Target, a TUDOR domain-containing protein from the Alternaria alternata complex: MSSQATIPEGERKKANVARDANAAERVAGFKVGDKVKMKVIESLEDGSTRTSFRTFTISTAHDNGLRWVYQLSNSEGSLHEDGARFPETELKAA

Starting binder, a nanobody: QVKLQQSGGGLVQPGGSLRLSCAASESVRNILIMGWYRQAPGNQRELVATITGYGRINYADSVKGRFTISRDNAKNTVYLQMNNLEPGDTAVYYCNLVIRENPDSPIQYWGQGTQVTVSS

Computed backbone of the complex, before any changes:
């Protein structure tokens, strides 16, 4: 679950620091208010696990320099996982 | 294959404290959940405490306020600090590690268990 800063595209961008700012025009796949689905894995009382698909609402969208990441709210308005940020690869449009 | 080595436990008087430790044999990536369960003779295994990879903690009602789960990522270790122990806490305690093997399938590892006995 690490959001490690790496060079998102070919390493040659180190030589052109000013041009890395132009590469930051990545397009977010979701916007605030969108409904998304994500797999949630939970531990149950007896020690087994349960996988379910749950619907969330995008609460925030943030470009972390590598990819867009999102905070998700549940149907009660609370942030999932206390406001953890999830990459687009874990989300599907609902 | 990851192995979980548990330590701590033993016999303690009511009101006493113990600290359980559970160390993974190697560094583990994609941890979803780490936790502690317990099982007393004649009872079903029950959840005691969990901590997610994002740091969200959950406790069973019977231990809330007395037990504290924590982890040390550098040592690949999860801890259970148990304070103000009661005879009803007597059980074999198991640590549990849930990892994401792939996007669709979690894998679980269990420690071998350690006995905690609370008796005069």
């Amino acid at each position: 679950m690490s959001s490690q800063a790496t060079i998102p595209e070919g390493e040659r961008k180190k030589a052109n620091v000013a041009r890395d700012a132009n590469a930051a025009e990545r397009v977010a796949g979701f916007k605030v208010g969108d409904k998304v689905k994500m797999k949630v894995i939970e531990s149950l009382e007896d020690g087994s696990t349960r996988t379910s698909f749950r619907t969330f609402t995008i609460s925030t969208a943030h470009d972390n320099g590598l990819r867009w990441v999102y905070q998700l709210s549940n149907s009660e308005g609370s942030l999932h996982e206390d406001g953890a940020r999830f990459p687009e690869t874990e989300l599907k449009a609902a | 294959q990851v192995k979980l080595q548990q330590s701590g436990g033993g016999l303690v008087q009511p009101g006493g404290s113990l600290r359980l430790s559970c160390a993974a044999s190697e560094s583990v990536r994609n941890i979803l959940i780490m936790g502690w369960y317990r099982q007393a003779p004649g009872n079903q295994r029950e959840l005691v405490a969990t901590i997610t990879g994002y740091g969200r903690i959950n406790y069973a009602d019977s231990v809330k306020g007395r037990f504290t789960i924590s982890r040390d990522n550098a040592k690949n270790t999860v801890y259970l600090q148990m304070n103000n122990l009661e005879p009803g806490d007597t059980a074999v305690y198991y640590c549990n590690l849930v990892i994401r093997e792939n996007p669709d399938s979690p894998i679980q590892y269990w420690g071998q268990g350690t006995q905690v006995t609370v008796s005069s």

The site centers on the target's strand and loop residues from Lys39 to Thr51, beside a patch running from Glu81 to Glu90. The nanobody meets it with its three binding loops, CDR1 to CDR3, and part of its framework. Numbering is sequential along each chain, not by an antibody scheme.

All structures and binding effects here are computed, not observed. Each variant is compared with the parent sequence, the best design so far. Replaced residues are always the binder's, and their contact partners the target's.

## Positions 52 and 54

Do Thr52 to Ser and Tyr54 to Gly, in CDR2, make a weaker binder? Yes, it is predicted to be weaker, with no reliable placement on the target. Thr52 hydrogen-bonds to Glu81 in the parent sequence, while Tyr54 lies against Glu81, Ala84 and Phe86. Serine keeps a hydroxyl, but glycine removes the whole ring, a plausible cost.

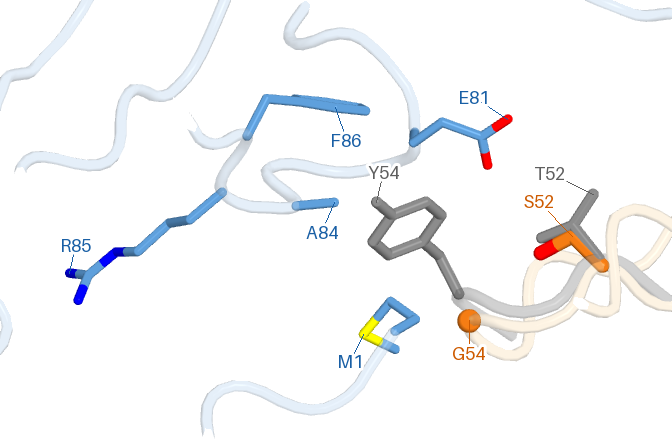
Thr52 to Ser and Tyr54 to Gly on the earlier pose near Glu81, Ala84 and Phe86, with old side chains gray, new ones orange and target residues blue. Each close-up shows one of several predicted models, with close polar atoms joined by dashes; some don't hold up in repeat predictions, and the text doesn't count them.

## Positions 32 and 33

Do Leu32 to Ile and Ile33 to Gln, in CDR1, bring stronger binding? No, predicted binding weakens greatly, and the pose becomes uncertain. Leu32 normally rests on Ile41, and Ile33 on Glu42 and Ser43. Shifting a branch point or adding a polar amide could each spoil that fit.

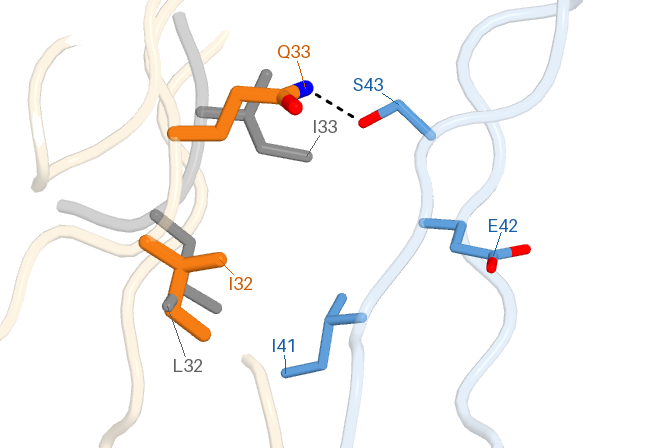
Leu32 to Ile and Ile33 to Gln beside target Ile41, Glu42 and Ser43.

## Positions 56 and 106

Does a variant with Arg56 to Lys and Pro106 to Ile retain less affinity? Yes, far less is predicted, without a dependable pose. Lysine keeps the charge with which Arg56 pairs with Glu81. Isoleucine stays nonpolar but lacks the rigid ring that Pro106, in CDR3, sets against Ile41, so charge and hydrophobicity alone seem insufficient.

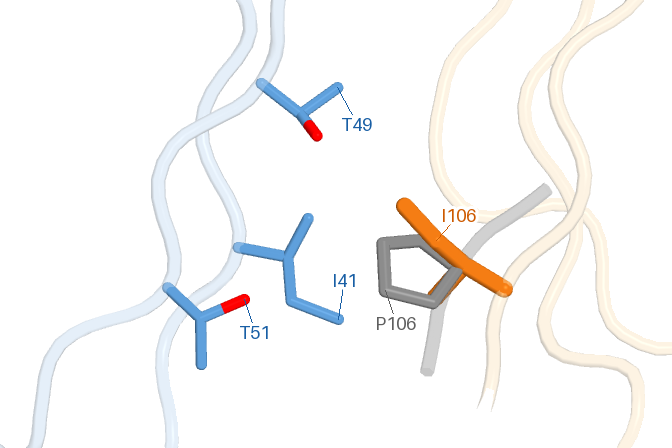
Pro106 to Ile on the earlier pose, near target Ile41, Thr49 and Thr51.

## Positions 33 and 96

Would Ile33 to Ser with Asn96 to Tyr weaken the binder? Yes, severely in the prediction, which finds no convincing complex. Serine offers little to cover Glu42 and Ser43, and tyrosine may crowd a spot where Asn96 only grazes Ser43.

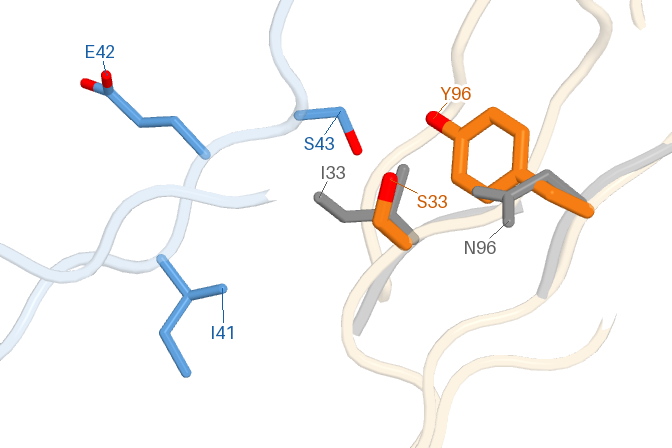
Ile33 to Ser and Asn96 to Tyr on the earlier pose, near target Glu42 and Ser43.

## Positions 54 and 103

Does binding strengthen with Tyr54 to Phe and Pro103 to Leu? No, modelled binding weakens and the placement is doubtful. Phenylalanine keeps the ring that meets Ala84 and Phe86 but drops the hydroxyl. Pro103 hardly reaches Lys39, so the contacts single out neither replacement.

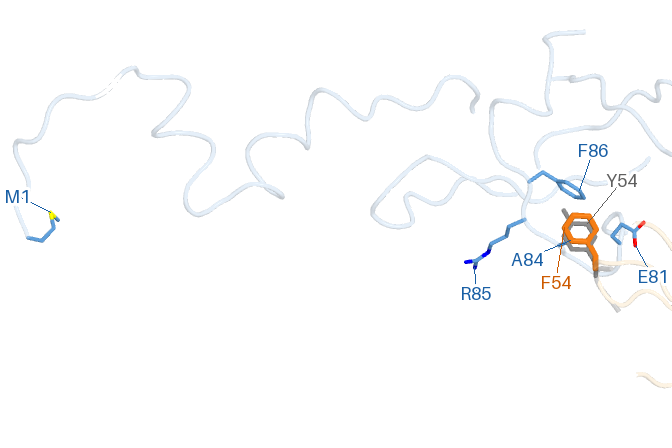
Tyr54 to Phe near target Glu81, Ala84 and Phe86.

## Positions 54 and 100

Is affinity lower when Tyr54 to Phe accompanies Arg100 to Trp? Yes, it is predicted to be much lower, with no trustworthy pose. Neutral tryptophan cannot reproduce the salt bridge from Arg100 to Glu90, a likely loss, although the phenylalanine may contribute too.

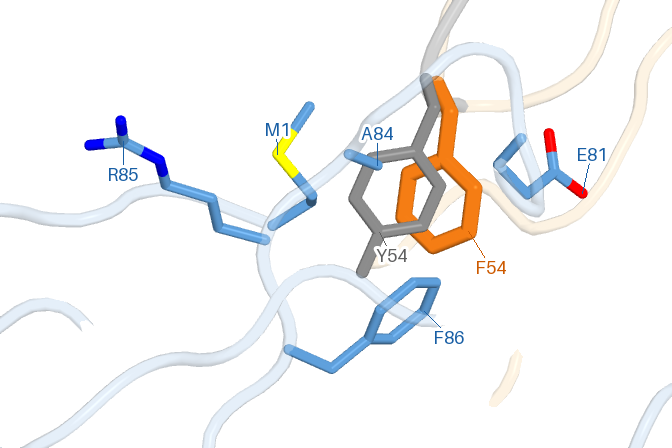
Tyr54 to Phe on the earlier pose, near target Glu81, Ala84 and Phe86.

## Positions 33 and 54

Do Ile33 to Ala and Tyr54 to Trp give a weaker binder? Yes, a far weaker one is expected, and its position is unresolved. Alanine withdraws bulk from Glu42 and Ser43, while tryptophan puts a larger ring beside Phe86. Either could disturb the packing.

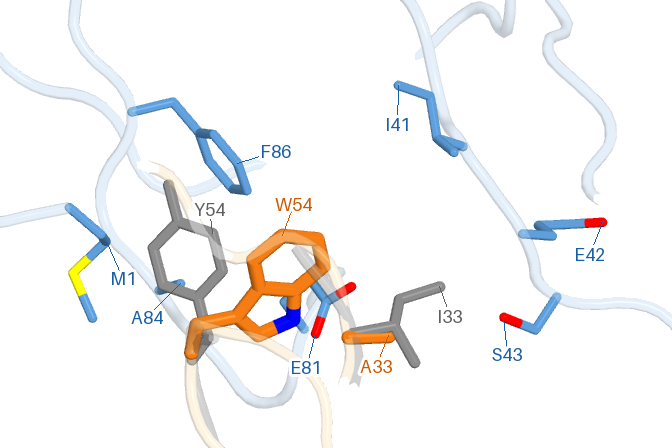
Ile33 to Ala and Tyr54 to Trp on the earlier pose, near target Glu42, Ser43 and Phe86.

## Positions 96 and 98

Can Asn96 to Gly with Val98 to Leu strengthen binding? No, computed binding falls sharply, with no clear docking arrangement. Val98 sits against Thr49, where the longer leucine may fit poorly. Glycine gives up little contact with Ser43 but could loosen the base of CDR3.

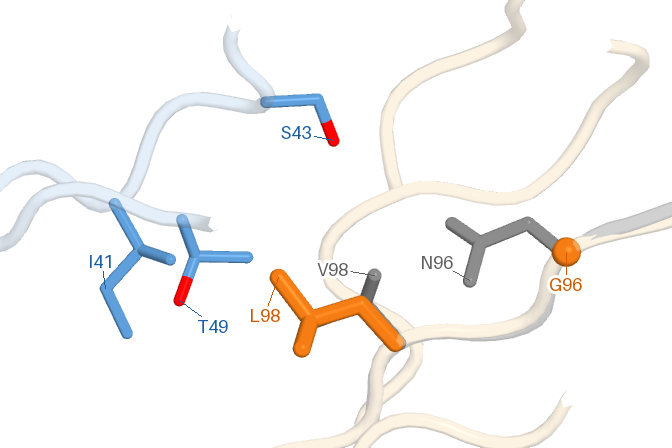
Asn96 to Gly and Val98 to Leu on the earlier pose, near target Ser43 and Thr49.

## Position 53

Does the Gly53 to Val variant retain less affinity? No, it is predicted to hold more, and it becomes the parent sequence. Glycine only brushes Met1 and valine has no lasting partner, so direct contacts do not explain the gain. A branched side chain may restrain CDR2 in a useful shape.

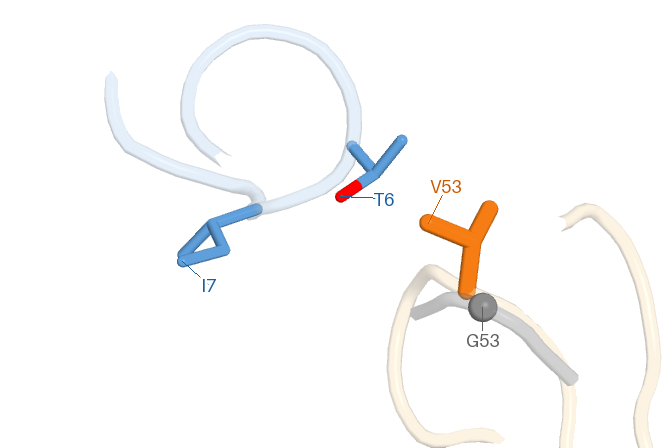
Gly53 to Val, with target Thr6 and Ile7.

## Position 29

Does Arg29 to Leu weaken the binder? No, predicted binding is about equivalent, and the replacement is not kept. Neither side chain touches the target consistently, which may be why losing this CDR1 charge matters little.

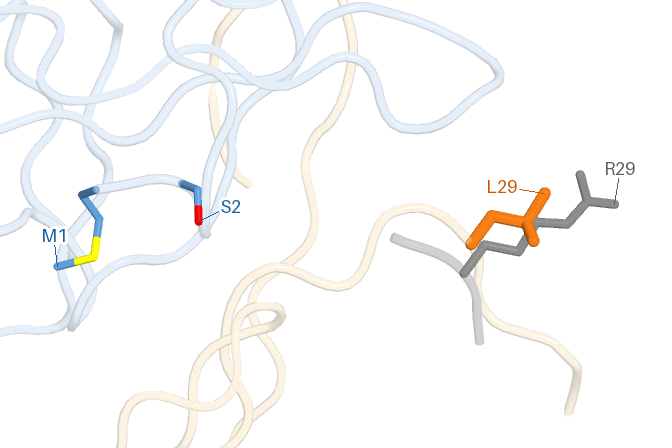
Arg29 to Leu, with target Met1 and Ser2.

## Positions 31 and 33

Do Ile31 to Leu and Ile33 to Tyr bring stronger binding? No, modelled binding is much weaker and the pose unreliable. Ile31 has no steady target partner. Tyrosine may be too large for Ile33's place against Glu42 and Ser43, though its effect is not isolated.

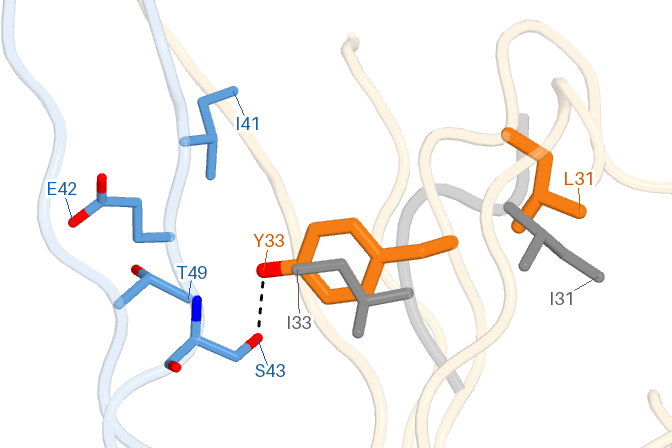
Ile31 to Leu and Ile33 to Tyr near target Ile41, Glu42 and Ser43.

## Position 53 again

Does Val53 to Ser leave less affinity? Yes, less is predicted. Neither residue holds a target contact, but the salt bridge from binder Arg56 to target Glu81 disappears. This suggests an indirect effect, with valine supporting the loop better than glycine or serine.

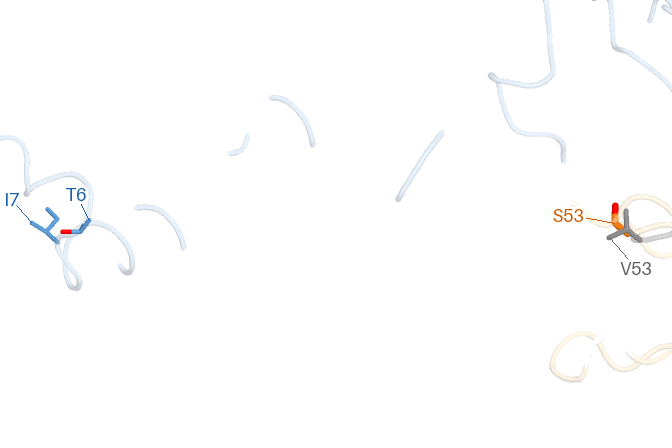
Val53 to Ser, with target Thr6 and Ile7.

## Positions 56 and 103

Do Arg56 to Tyr and Pro103 to Asp make a weaker binder? No, it is stronger in the prediction, and both enter the parent sequence. Tyr56 trades the Glu81 salt bridge for packing against Glu81 and Asp82. Asp103 keeps a backbone hydrogen bond to Lys39 that Pro103 makes by this stage.

Elsewhere, binder Ile33 gains contact with target Ile41, and binder Leu47 with target Ser43. Binder Thr52 and Tyr54 stop packing against target Glu81, and Tyr54 leaves Ala84 and reaches Pro87. The benefit may come from this broader resettling, and neither replacement can claim it alone.

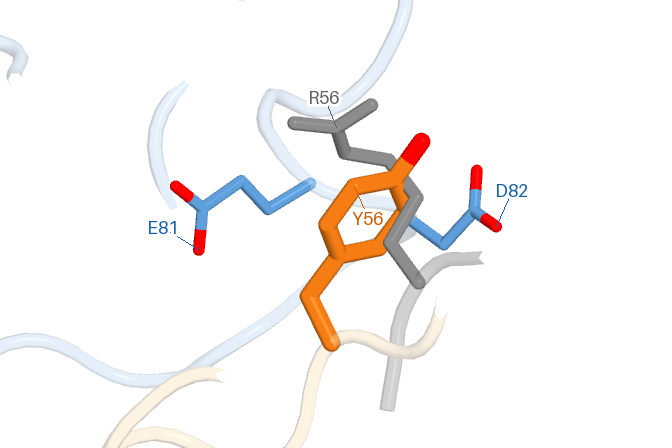
Arg56 to Tyr beside target Glu81 and Asp82.

## Positions 52 and 104

Does binding strengthen with Thr52 to His and Asp104 to Trp? Yes, stronger binding is predicted, and both are carried forward. His52, like the threonine, just skims Glu81. Asp104, initially salt-bridged to Lys39, now scarcely reaches it, whereas Trp104 packs against it. An aromatic face suits lysine's long side chain and may explain the gain, though the histidine could share the credit.

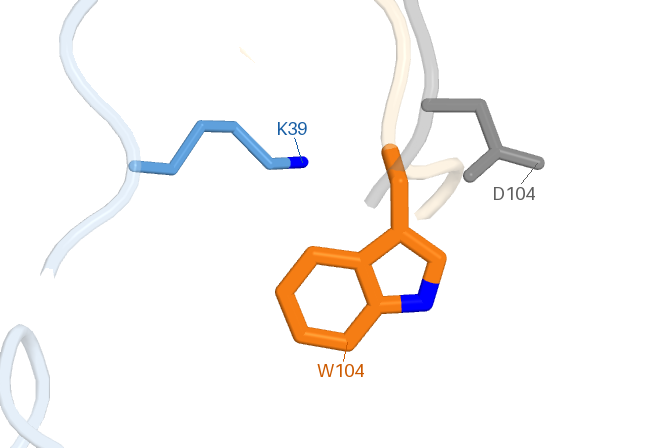
Asp104 to Trp beside target Lys39.

## Positions 100 and 106

Is affinity lower with Arg100 to Trp and Pro106 to Ser? Yes, computed affinity is far lower, and no pose is secure. The variant removes both the charge that pairs with Glu90 and the ring that rests on Ile41, so either loss could be responsible.

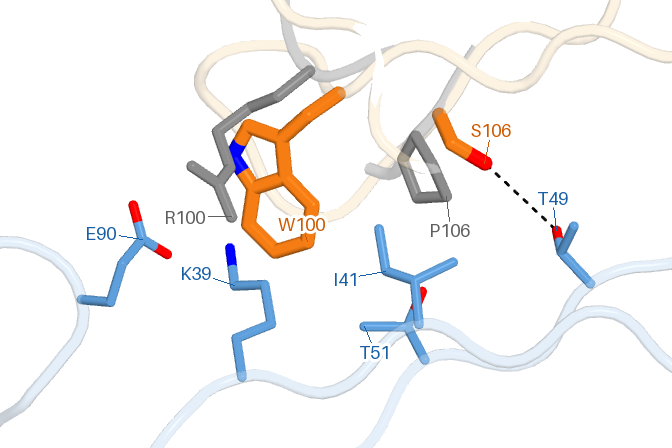
Arg100 to Trp and Pro106 to Ser near target Ile41 and Glu90.

## Positions 56 and 106 again

Would Tyr56 to Asp with Pro106 to Leu weaken the binder? Yes, greatly in the prediction, leaving its placement uncertain. Aspartate puts a negative charge where tyrosine lies against acidic Glu81 and Asp82, inviting repulsion. Leucine also removes the proline ring from Ile41.

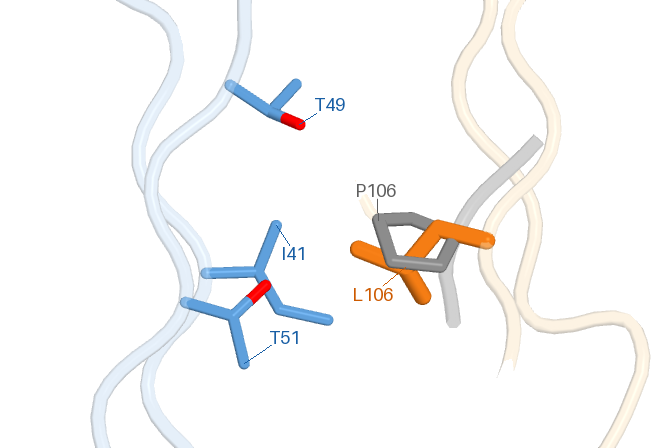
Pro106 to Leu on the earlier pose, near target Ile41, Thr49 and Thr51.

## Positions 54 and 106

Do Tyr54 to Asn and Pro106 to Ile bring stronger binding? No, predicted binding drops steeply, without a credible pose. Tyr54 now packs against Phe86, Pro87 and Glu90 and hydrogen-bonds to Glu90. Asparagine probably lacks the reach and surface for this, and the proline's contact with Ile41 is disturbed at the same time.

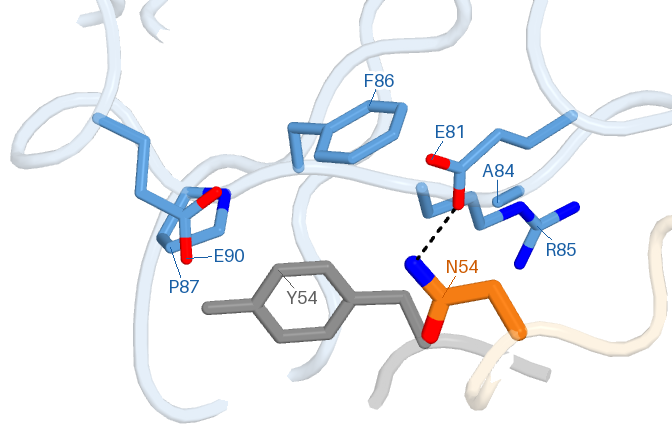
Tyr54 to Asn near target Phe86, Pro87 and Glu90.

## Position 33

Does Ile33 to Ala alone retain less affinity? Yes, far less is expected, with no settled pose. A methyl group is unlikely to fill isoleucine's space against Ile41 and Glu42. This isolates the position's importance and suggests that it contributed to the losses in the earlier pairs involving Ile33.

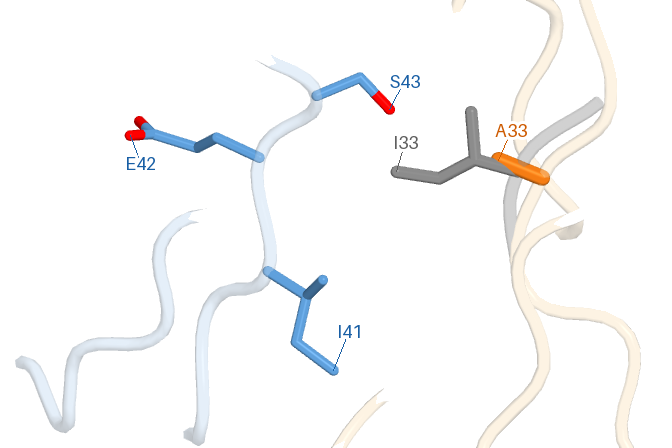
Ile33 to Ala on the earlier pose, near target Ile41, Glu42 and Ser43.

## Position 106

Does Pro106 to Thr alone make a weaker binder? Yes, it is predicted to be far weaker, and it docks differently. Packing against Ile41 gives way to a hydrogen bond between the backbones of binder Thr106 and target Thr51, which evidently does not compensate. Every replacement here removes proline's ring and backbone restraint, which may together hold CDR3 in place.

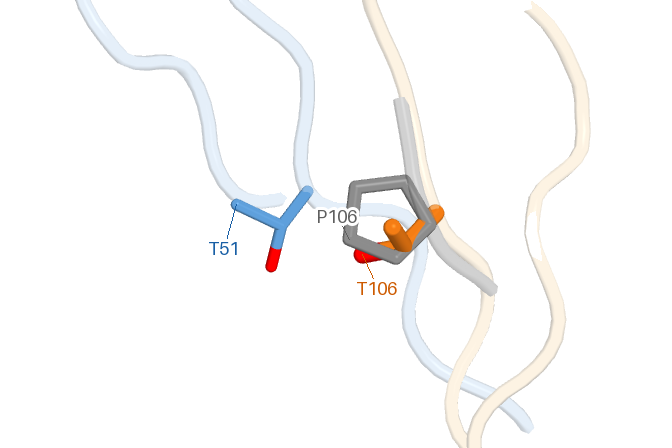
Pro106 to Thr beside target Thr51, with the old binder laid onto the new pose.

## The resulting design

The best design overall: QVKLQQSGGGLVQPGGSLRLSCAASESVRNILIMGWYRQAPGNQRELVATIHVYGYINYADSVKGRFTISRDNAKNTVYLQMNNLEPGDTAVYYCNLVIRENDWSPIQYWGQGTQVTVSS

It carries Thr52 to His, Gly53 to Val, Arg56 to Tyr, Pro103 to Asp and Asp104 to Trp. It is predicted to bind far better than the starting binder, with a confidently modelled interface.

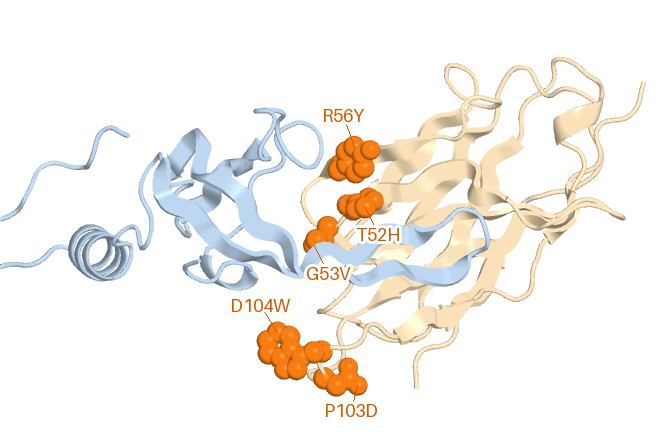
The final complex, with the target pale blue, the binder pale orange and side chains that differ from the start as orange spheres.

The predictions favor a close nonpolar fit around target Ile41, supplied by binder Leu32, Ile33 and Pro106, with the strongest evidence for the last two. Binder Val98 and Gln108 cover target Thr49. The binder's framework residues Tyr37, Leu47 and Trp110, never varied, hold the target's Leu44 to Gly47 stretch through packing and hydrogen bonds involving its backbone.

Around that core, the predictions favor binder tyrosines at 54 and 56, against target Phe86 and Pro87 and target Glu81 and Asp82 respectively. They also favor a positive binder Arg100 for target Glu90 and an aromatic binder Trp104 for target Lys39, although all four preferences rest on paired replacements. Valine at binder position 53 appears to help indirectly. The predictions argue against shrinking Ile33 or replacing Pro106 and, less directly, against losing Tyr54 or Arg100 or facing the target's acidic patch with a negative charge at 56.